# Substitutions in a nanobody against a MurR/RpiR family regulator

The target was a MurR/RpiR family transcriptional regulator from Actinomycetes, possibly a single domain of it: AHTVALMSTSERLDPALVGRVADAVAQSTHVDIYGIGGSAGIAVELQARLYRIGINAHAWSEAHVGLTSAALLGDSSVAIAFSNTGRTEETIEMLALAKSSGAYAVAVTSDPASPLAQVADAHLTSHAPGEYLKPDDLSAKHAQLFVIDLLYLLAAQRDFSRTTSLLAASAAAVAPHRRPLRPATRPRTVPSSKETTTA

The starting nanobody, numbered sequentially along its chain, was: QVQLQESGGGLVQAGGSLRLSCAASGYTVSSLFTGWYRQAPGKEREFVAAITRTGMLIYADSVKGRFTISRDNAKNTVYLQMNSLKPEDTAVYYCAADDTSGGYTTYWGQGTQVTVSS

Predicted complex (target, then binder):
């Protein structure tokens, strides 16, 4: 109920279900993420987000390696599959195998009656109400981005202190690869940057 | 042209069996992702079972253990053997094939009625 305001853009998403999926992700030992073709980028994006908050996640965009991973999953695993139509054969194969291996299987599709949705333990609808008038891949990507944003935020909320610490650590690790500020503008109250050495 | 024709539906008592056939023309059944869907009155069409091009069998949880999908390449036909039928299985059953060559297209048959009396 308290997450309903964060999910107010889509009546197709059940807030209680999204919360249960986020719980499973946060408590998992491993998350497999499947996405083929146009959904491959979304799978990689979710992997990167979950990894930054300490969740062991791997994205697979090819059936041979994805099926290999799915076969090795167990009852502390989560498998999340992205397919706008829910009819992408390779994605269905990977999720079905992951489920038969014991994983909690989650499908993200626009069609709750699709093969992918119907073999999953949970189906998350990837529509946003009223904002998408185009029936093309761009609209599907926006809906999928909304779902991964929500999953990420809810999973992060399950351990806010740990999440905050991990996000700070990852930002610090990449700071040397960013274009530096002009040398004369660095604040005297220097943040906890790489110059700090613990006493 | 890809065409699909279902047959084998009918009236059966609960606990009975039926075998549905989907005769395909215009493609080889092993070259597309082919499966069965059903639609009960007033409900959305839902997935029942499919066989992938590599031969993996996919079932909805509601039919697992009772229904069996198979493919006969010599007859270019996909079958759905339905055992231990329940009144909840009453629906129009549709065959469908998904073709991703040159674009994504789903071909649907006309449907065959299955009615399970209690």
């Amino acid at each position: 109920a308290h997450t309903v305001a964060l999910m107010s853009t889509s009546e197709r998403l059940d807030p209680a279900l999204v919360g249960r999926v986020a719980d499973a992700v946060a408590q998992s030992t491993h998350v497999d993420i499947y996405g083929i073709g146009g959904s491959a980028g979304i799978a990689v994006e979710l992997q990167a987000r979950l990894y930054r908050i300490g969740i062991n996640a791997h994205a697979w965009s090819e059936a041979h390696v994805g099926l290999t991973s799915a076969a090795l999953l167990g009852d502390s695993s989560v498998a999340i599959a992205f397919s706008n139509t829910g009819r992408t054969e390779e994605t269905i194969e990977m999720l079905a195998l992951a489920k038969s291996s014991g994983a909690y299987a989650v499908a993200v599709t626009s069609d709750p009656a699709s093969p992918l949705a119907q073999v999953a333990d949970a189906h998350l609808t990837s529509h946003a109400p009223g904002e998408y008038l185009k029936p093309d891949d761009l609209s599907a990507k926006h809906a999928q981005l909304f779902v991964i944003d929500l999953l990420y935020l809810l999973a992060a909320q399950r351990d806010f202190s740990r999440t905050t610490s991990l996000l700070a650590a990852s930002a610090a690790a990449v700071a040397p690869h960013r274009r530096p500020l002009r040398p004369a503008t660095r604040p005297r109250t220097v943040p906890s940057s790489k110059e700090t050495t613990t006493a | 042209q890809v065409q699909l024709q279902e047959s084998g539906g009918g009236l059966v008592q609960a606990g009975g069996s039926l075998r549905l056939s989907c005769a395909a023309s215009g493609y080889t059944v092993s070259s597309l992702f082919t499966g069965w869907y059903r639609q009960a009155p007033g409900k959305e069409r839902e997935f029942v079972a499919a066989i992938t091009r590599t031969g993996m069998l996919i079932y909805a949880d509601s039919v697992k253990g009772r229904f069996t999908i198979s493919r006969d390449n010599a007859k270019n036909t996909v079958y759905l053997q339905m055992n231990s039928l329940k009144p909840e299985d009453t629906a129009v059953y549709y065959c469908a094939a998904d073709d991703t060559s040159g674009g994504y297209t789903t071909y649907w048959g006309q449907g065959t009625q299955v009615t399970v009396s209690s």

All structures and binding outcomes were computed, not measured.

1. The starting nanobody served as the reference for F33W/T54Q/A96L. Its Phe33 rested against target Glu89 and Ile92, its Thr54 hydrogen-bonded to target Glu93, and its Ala96 grazed target Arg87. Introduced together, these substitutions were a large predicted setback for binding. Binder Trp33 lay against target Arg87, Glu89 and Pro115, and binder Leu96 also pressed on that arginine, which lost its hydrogen bond to binder Tyr37. Crowding there may have hurt, as may the missing hydrogen bond at binder position 54.

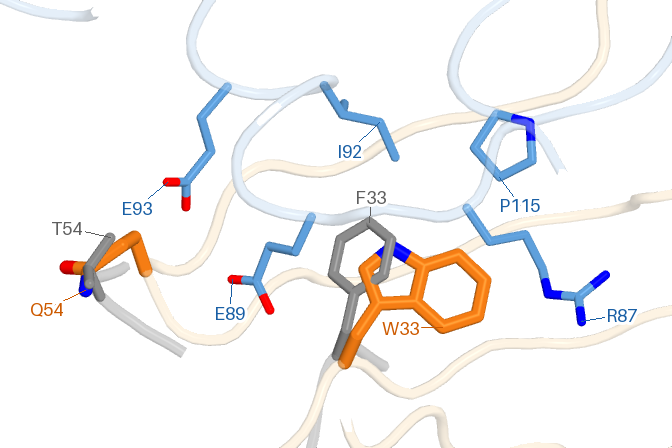
F33W/T54Q near target Arg87, Glu89, Ile92 and Glu93, with old side chains gray, new ones orange and target residues blue. Here and below, any dashes link polar atoms that lie close in one sampled model; the description keeps to bonds found in a majority of the models.

2. In M56H/D98Y/T106E, the binder gave up Met56, which leaned on target Glu93, along with Asp98 and Thr106, which respectively salt-bridged and brushed target Arg87. This variant was predicted to bind far worse. It had no reliable modelled position, but removing the arginine's charge partner was a plausible cause.

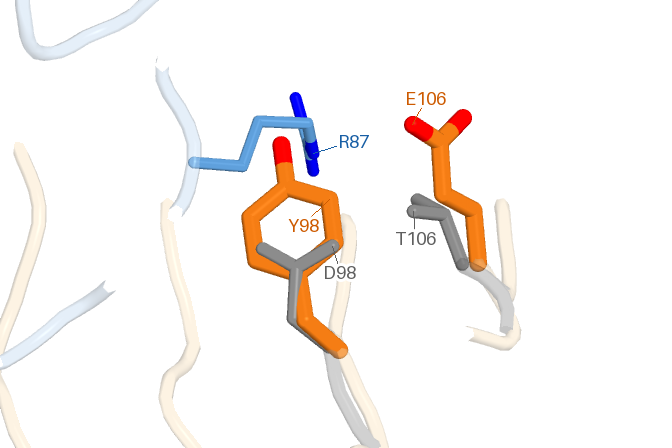
D98Y/T106E laid onto the reference pose beside target Arg87.

3. F33W/R53S/T106S changed binder Phe33 and Thr106 along with Arg53, which formed salt bridges with target Glu89 and Glu90. If these substitutions were made, binding would be expected to suffer badly. The new contacts were uncertain, though serine could not have supplied the positive charge that suited those glutamates.

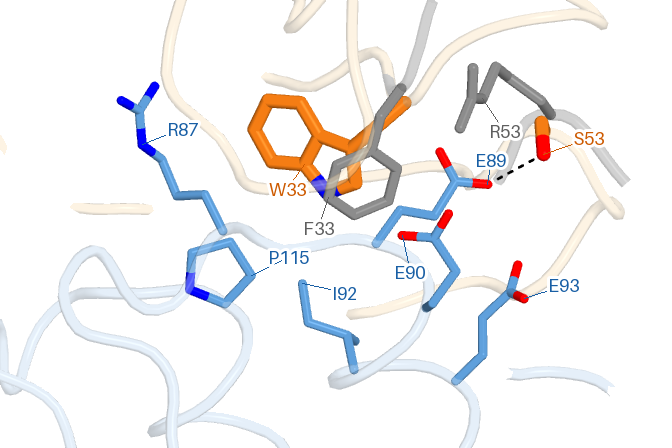
F33W/R53S with target Arg87, Glu89, Glu90 and Ile92.

4. T52S/T54R/S101G replaced binder Thr52 and Thr54, both hydrogen-bonded to target Glu93, and binder Ser101, which had no lasting contact. The predicted consequence was greatly strengthened binding, and this variant became the reference. Binder Ser52 kept the hydrogen bond, while binder Arg54 salt-bridged target Glu93 and lay against target Leu67. Arginine's long stem and charged tip probably suited this partly greasy, partly acidic surface, although its effect was not isolated. The gain came despite binder Asp61 approaching the like-charged target Asp121.

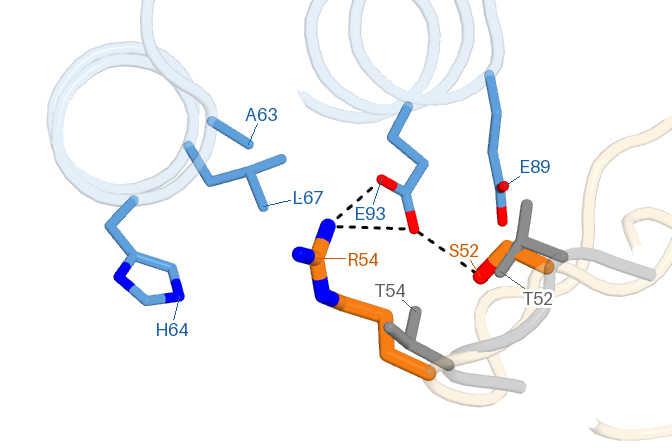
T52S/T54R with target Leu67, Glu89 and Glu93.

5. F33Q/S52Y/T106E altered the binder's Phe33 on target Glu89 and Ile92, its Ser52 on target Glu89 and Glu93, and its Thr106 near target Arg87. Basically, this pushed predicted binding sharply downward. No dependable pose emerged; tyrosine may have been too large for the serine's place, and glutamine too polar to replace the ring.

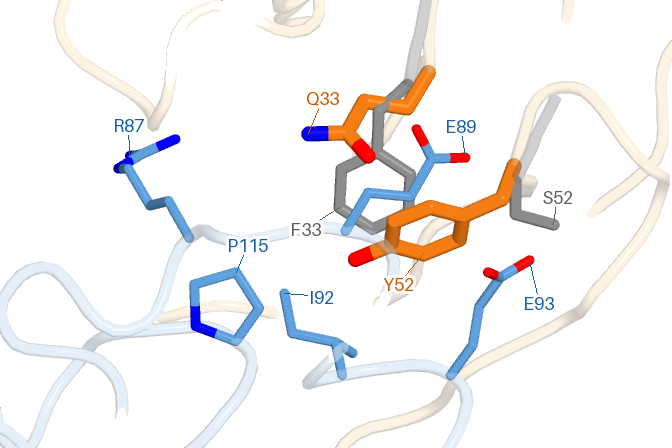
F33Q/S52Y overlaid on the reference pose near target Glu89, Ile92 and Glu93.

6. F33Y/T100L/Y104L added a hydroxyl to binder Phe33 and replaced binder Thr100, which touched target Glu89, and binder Tyr104, which skimmed target Thr88. Under these substitutions, the interface was predicted to become much weaker. The binder could not be placed with confidence, so the cause remained open.

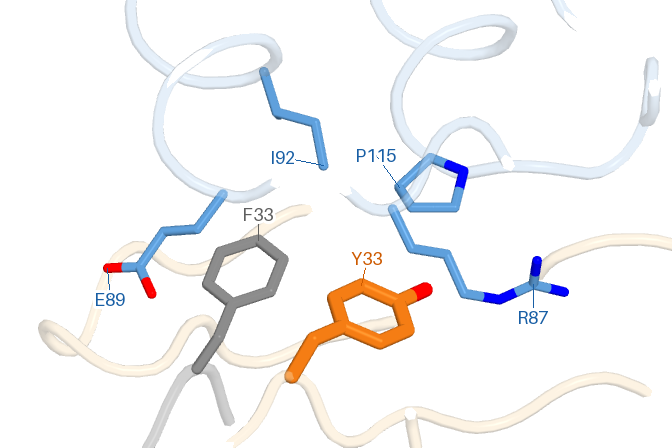
F33Y with target Arg87, Glu89, Ile92 and Pro115.

7. F33N/Y104S/T106E removed the binder's ring against target Ile92 and changed its Tyr104 and Thr106, in light contact with target Thr88 and Arg87 respectively. Introduced into the reference, the set was a major setback for computed binding. The geometry was unresolved, but a small polar asparagine would likely have covered the target's isoleucine poorly.

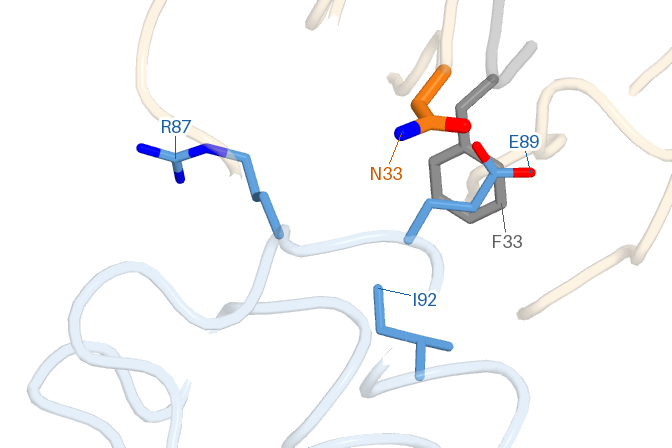
F33N with target Arg87, Glu89 and Ile92.

8. I58Y/Y59I/Y104Q replaced binder Ile58, nestled against target Ile92 and Ala96, plus binder Tyr59 and Tyr104, which grazed target Val119 and Thr88 respectively. For this variant, modelled binding was far worse. There was no trustworthy pose, though a bulky tyrosine might have overfilled the small hydrophobic patch.

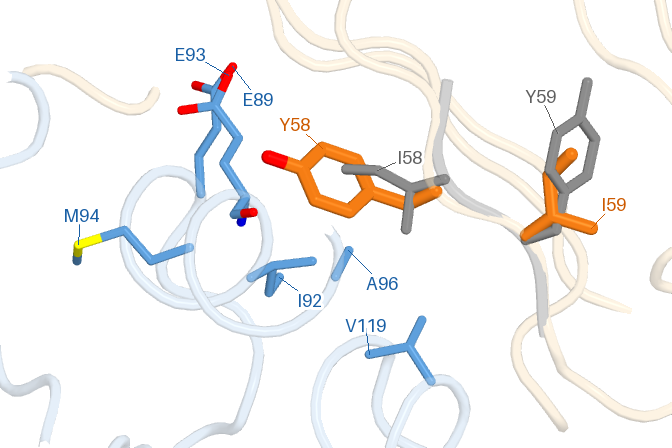
I58Y/Y59I laid onto the reference pose near target Ile92, Ala96 and Val119.

9. F33L/S52K/Y104M revisited binder Phe33 and Ser52, both against target Glu89, and binder Tyr104 near target Thr88. With these changes, predictions suggested, binding would be severely compromised. No clear arrangement emerged. Lysine's charge should have suited the target's glutamates, so its length, or either accompanying substitution, may have been the problem.

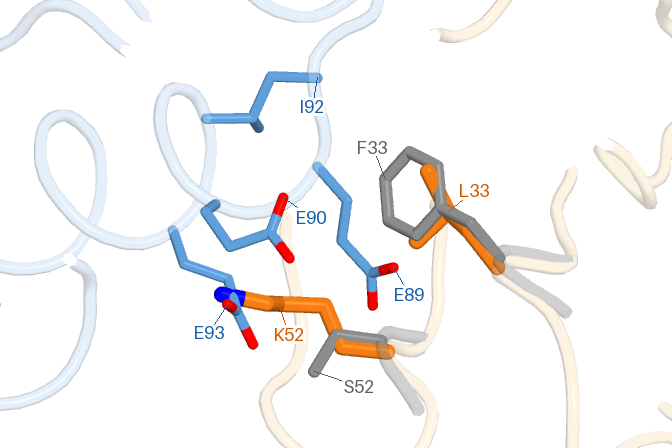
F33L/S52K overlaid on the reference pose near target Glu89, Ile92 and Glu93.

10. I58R/D98N/Y104K changed the binder's Ile58 on target Ile92 and Ala96, its Asp98 paired with target Arg87, and its lightly engaged Tyr104. The computed consequence was greatly weakened binding. The pose was uncertain, but putting charge on a hydrophobic patch while neutralizing a salt bridge could have accounted for the loss.

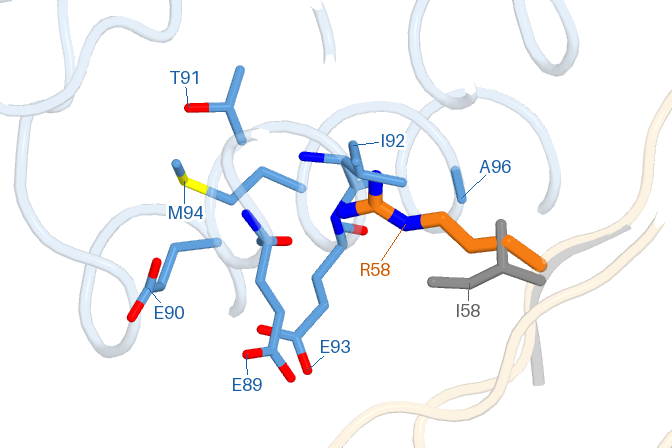
I58R laid onto the reference pose near target Ile92, Glu93 and Ala96.

11. S52Y/R54S/Y104R replaced binder Ser52 and Arg54, both partners of target Glu93, and binder Tyr104 beside target Thr88. In short, this drove predicted binding steeply downward. The binder shifted: its Tyr52 hydrogen-bonded to the backbone of target Arg87, its Ser54 bonded to target Glu89, and its Arg104 brushed target Asp136. Binder Phe33 left target Glu89 and Ile92 for Arg87. The new hydrogen bonds apparently could not repay the lost salt bridge and packing.

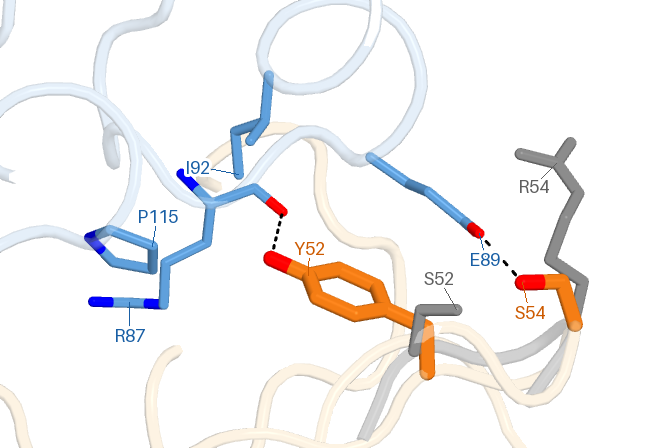
S52Y/R54S near target Arg87, Glu89 and Ile92, with the reference binder laid onto the new pose.

12. I58L/G102R/T106L changed binder Ile58 on target Ile92 and Ala96, binder Gly102, which had no stable contact, and binder Thr106 at the edge of target Arg87. Under these substitutions, the interface was predicted to become stronger, and the variant became the reference. Binder Leu58 stayed on target Ile92, binder Leu106 settled against target Arg87, and binder Arg102 only skimmed target Thr85, Arg87 and Thr88. Binder Gly101 gained a backbone-to-backbone hydrogen bond with target Glu89. Target Glu90 switched its salt bridge from binder Arg53 to Arg54, and binder Tyr37 let go of target Arg87. Leucine's packing along the arginine and a better seated CDR3 loop may both have helped, but no substitution was tested alone.

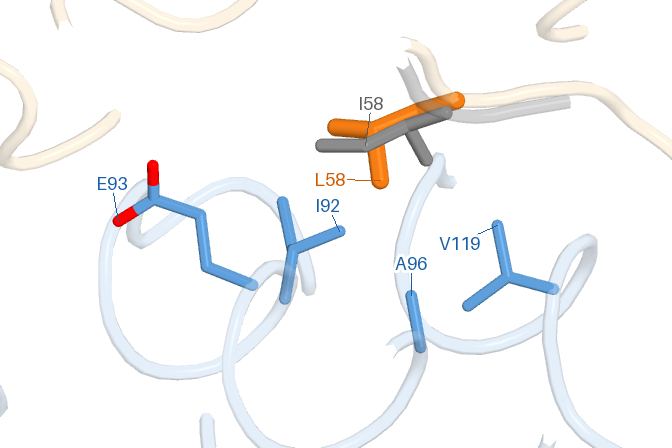
I58L with target Ile92, Glu93, Ala96 and Val119.

13. F33K/R53S/L106S replaced the binder's Phe33 on target Glu89 and Ile92, its Arg53 salt-bridged to that glutamate, and its Leu106 on target Arg87. Were these made, binding would be expected to fall a long way. No reliable complex emerged, perhaps because hydrophobic packing and a charge pair disappeared together.

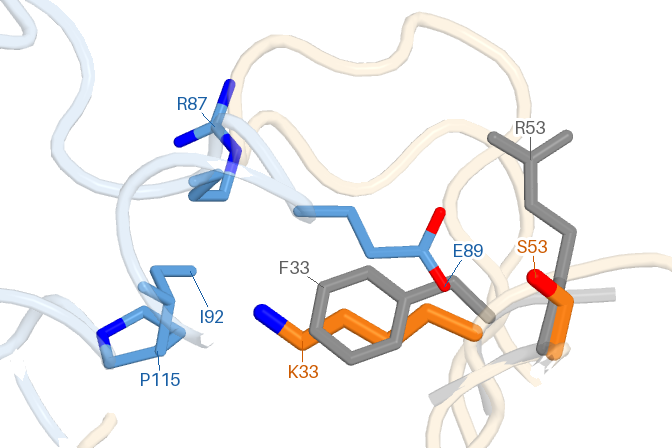
F33K/R53S overlaid on the reference pose near target Arg87, Glu89 and Ile92.

14. F33E/L58R/R102E changed binder Phe33 and Leu58, both touching target Ile92, and binder Arg102 beside the target's Thr85 to Thr88 loop. Basically, predicted binding dropped sharply. The contacts were unresolved, but charged groups would probably have suited the isoleucine poorly, and the added acids may have repelled target Glu89.

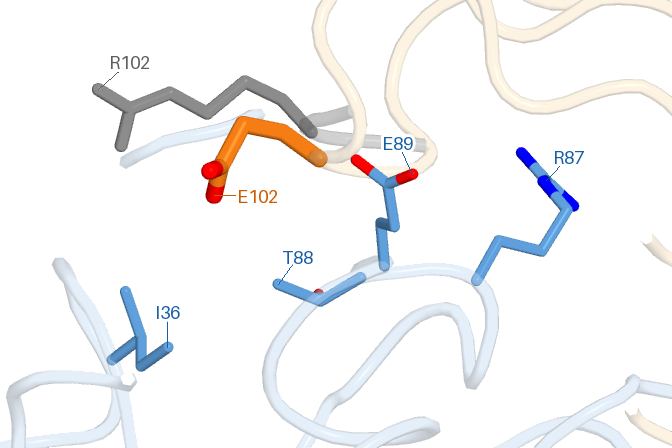
R102E laid onto the reference pose near target Arg87, Thr88 and Glu89.

15. R54W/G101T/Y104T replaced binder Arg54, paired with target Glu90 and Glu93, binder Gly101, backbone-bonded to target Glu89, and binder Tyr104, now against target Pro135. In this binder, the combination was a large predicted setback. The placement was uncertain; tryptophan could not have kept the salt bridges, and threonine may have disfavored a loop shape that glycine allowed.

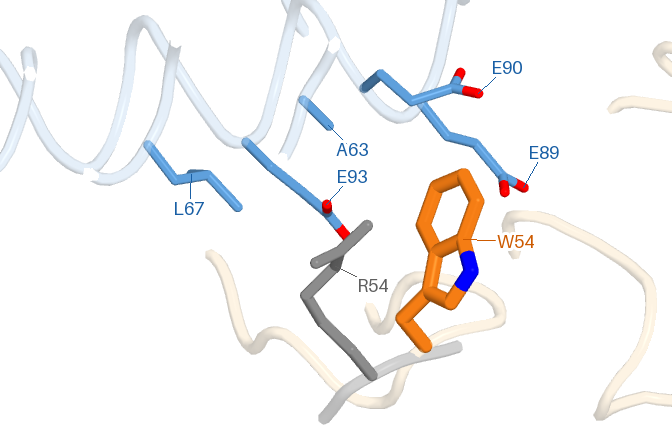
R54W with target Leu67, Glu89, Glu90 and Glu93.

The best design came from trial 12, carried T52S/T54R/I58L/S101G/G102R/T106L, and was predicted to bind far better than the start: QVQLQESGGGLVQAGGSLRLSCAASGYTVSSLFTGWYRQAPGKEREFVAAISRRGMLLYADSVKGRFTISRDNAKNTVYLQMNSLKPEDTAVYYCAADDTGRGYTLYWGQGTQVTVSS

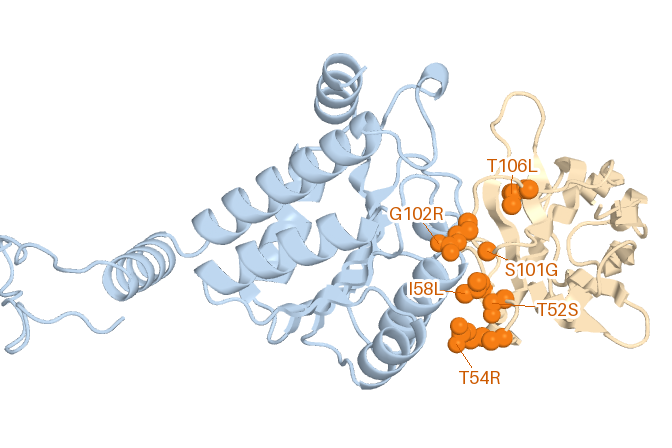
The final complex, with the target pale blue, the binder pale orange and side chains that differ from the start as orange spheres.

The predictions favored a binder that met the target's acidic Glu89, Glu90 and Glu93 with arginines at positions 53 and 54 and a small hydroxyl side chain at 52. Target Ile92 was best served by hydrophobic partners: binder Phe33, and leucine or isoleucine at binder position 58. The binder's framework contributed too, with its Tyr37 and Phe47 against target Pro115 and the latter backbone-bonded to target Ala113.

In CDR3, the favored binder had Gly101 and Gly103 making backbone hydrogen bonds to target Glu89 and Arg87 respectively, its Tyr104 on target Pro135, and its Leu106 along target Arg87.

The predictions argued against replacing the binder's Phe33, putting bulk at its position 52, putting arginine or tyrosine at 58, or removing the charge at 53, 54 or 98. Every such variant also carried other substitutions, so these cautions were inferred from patterns across trials.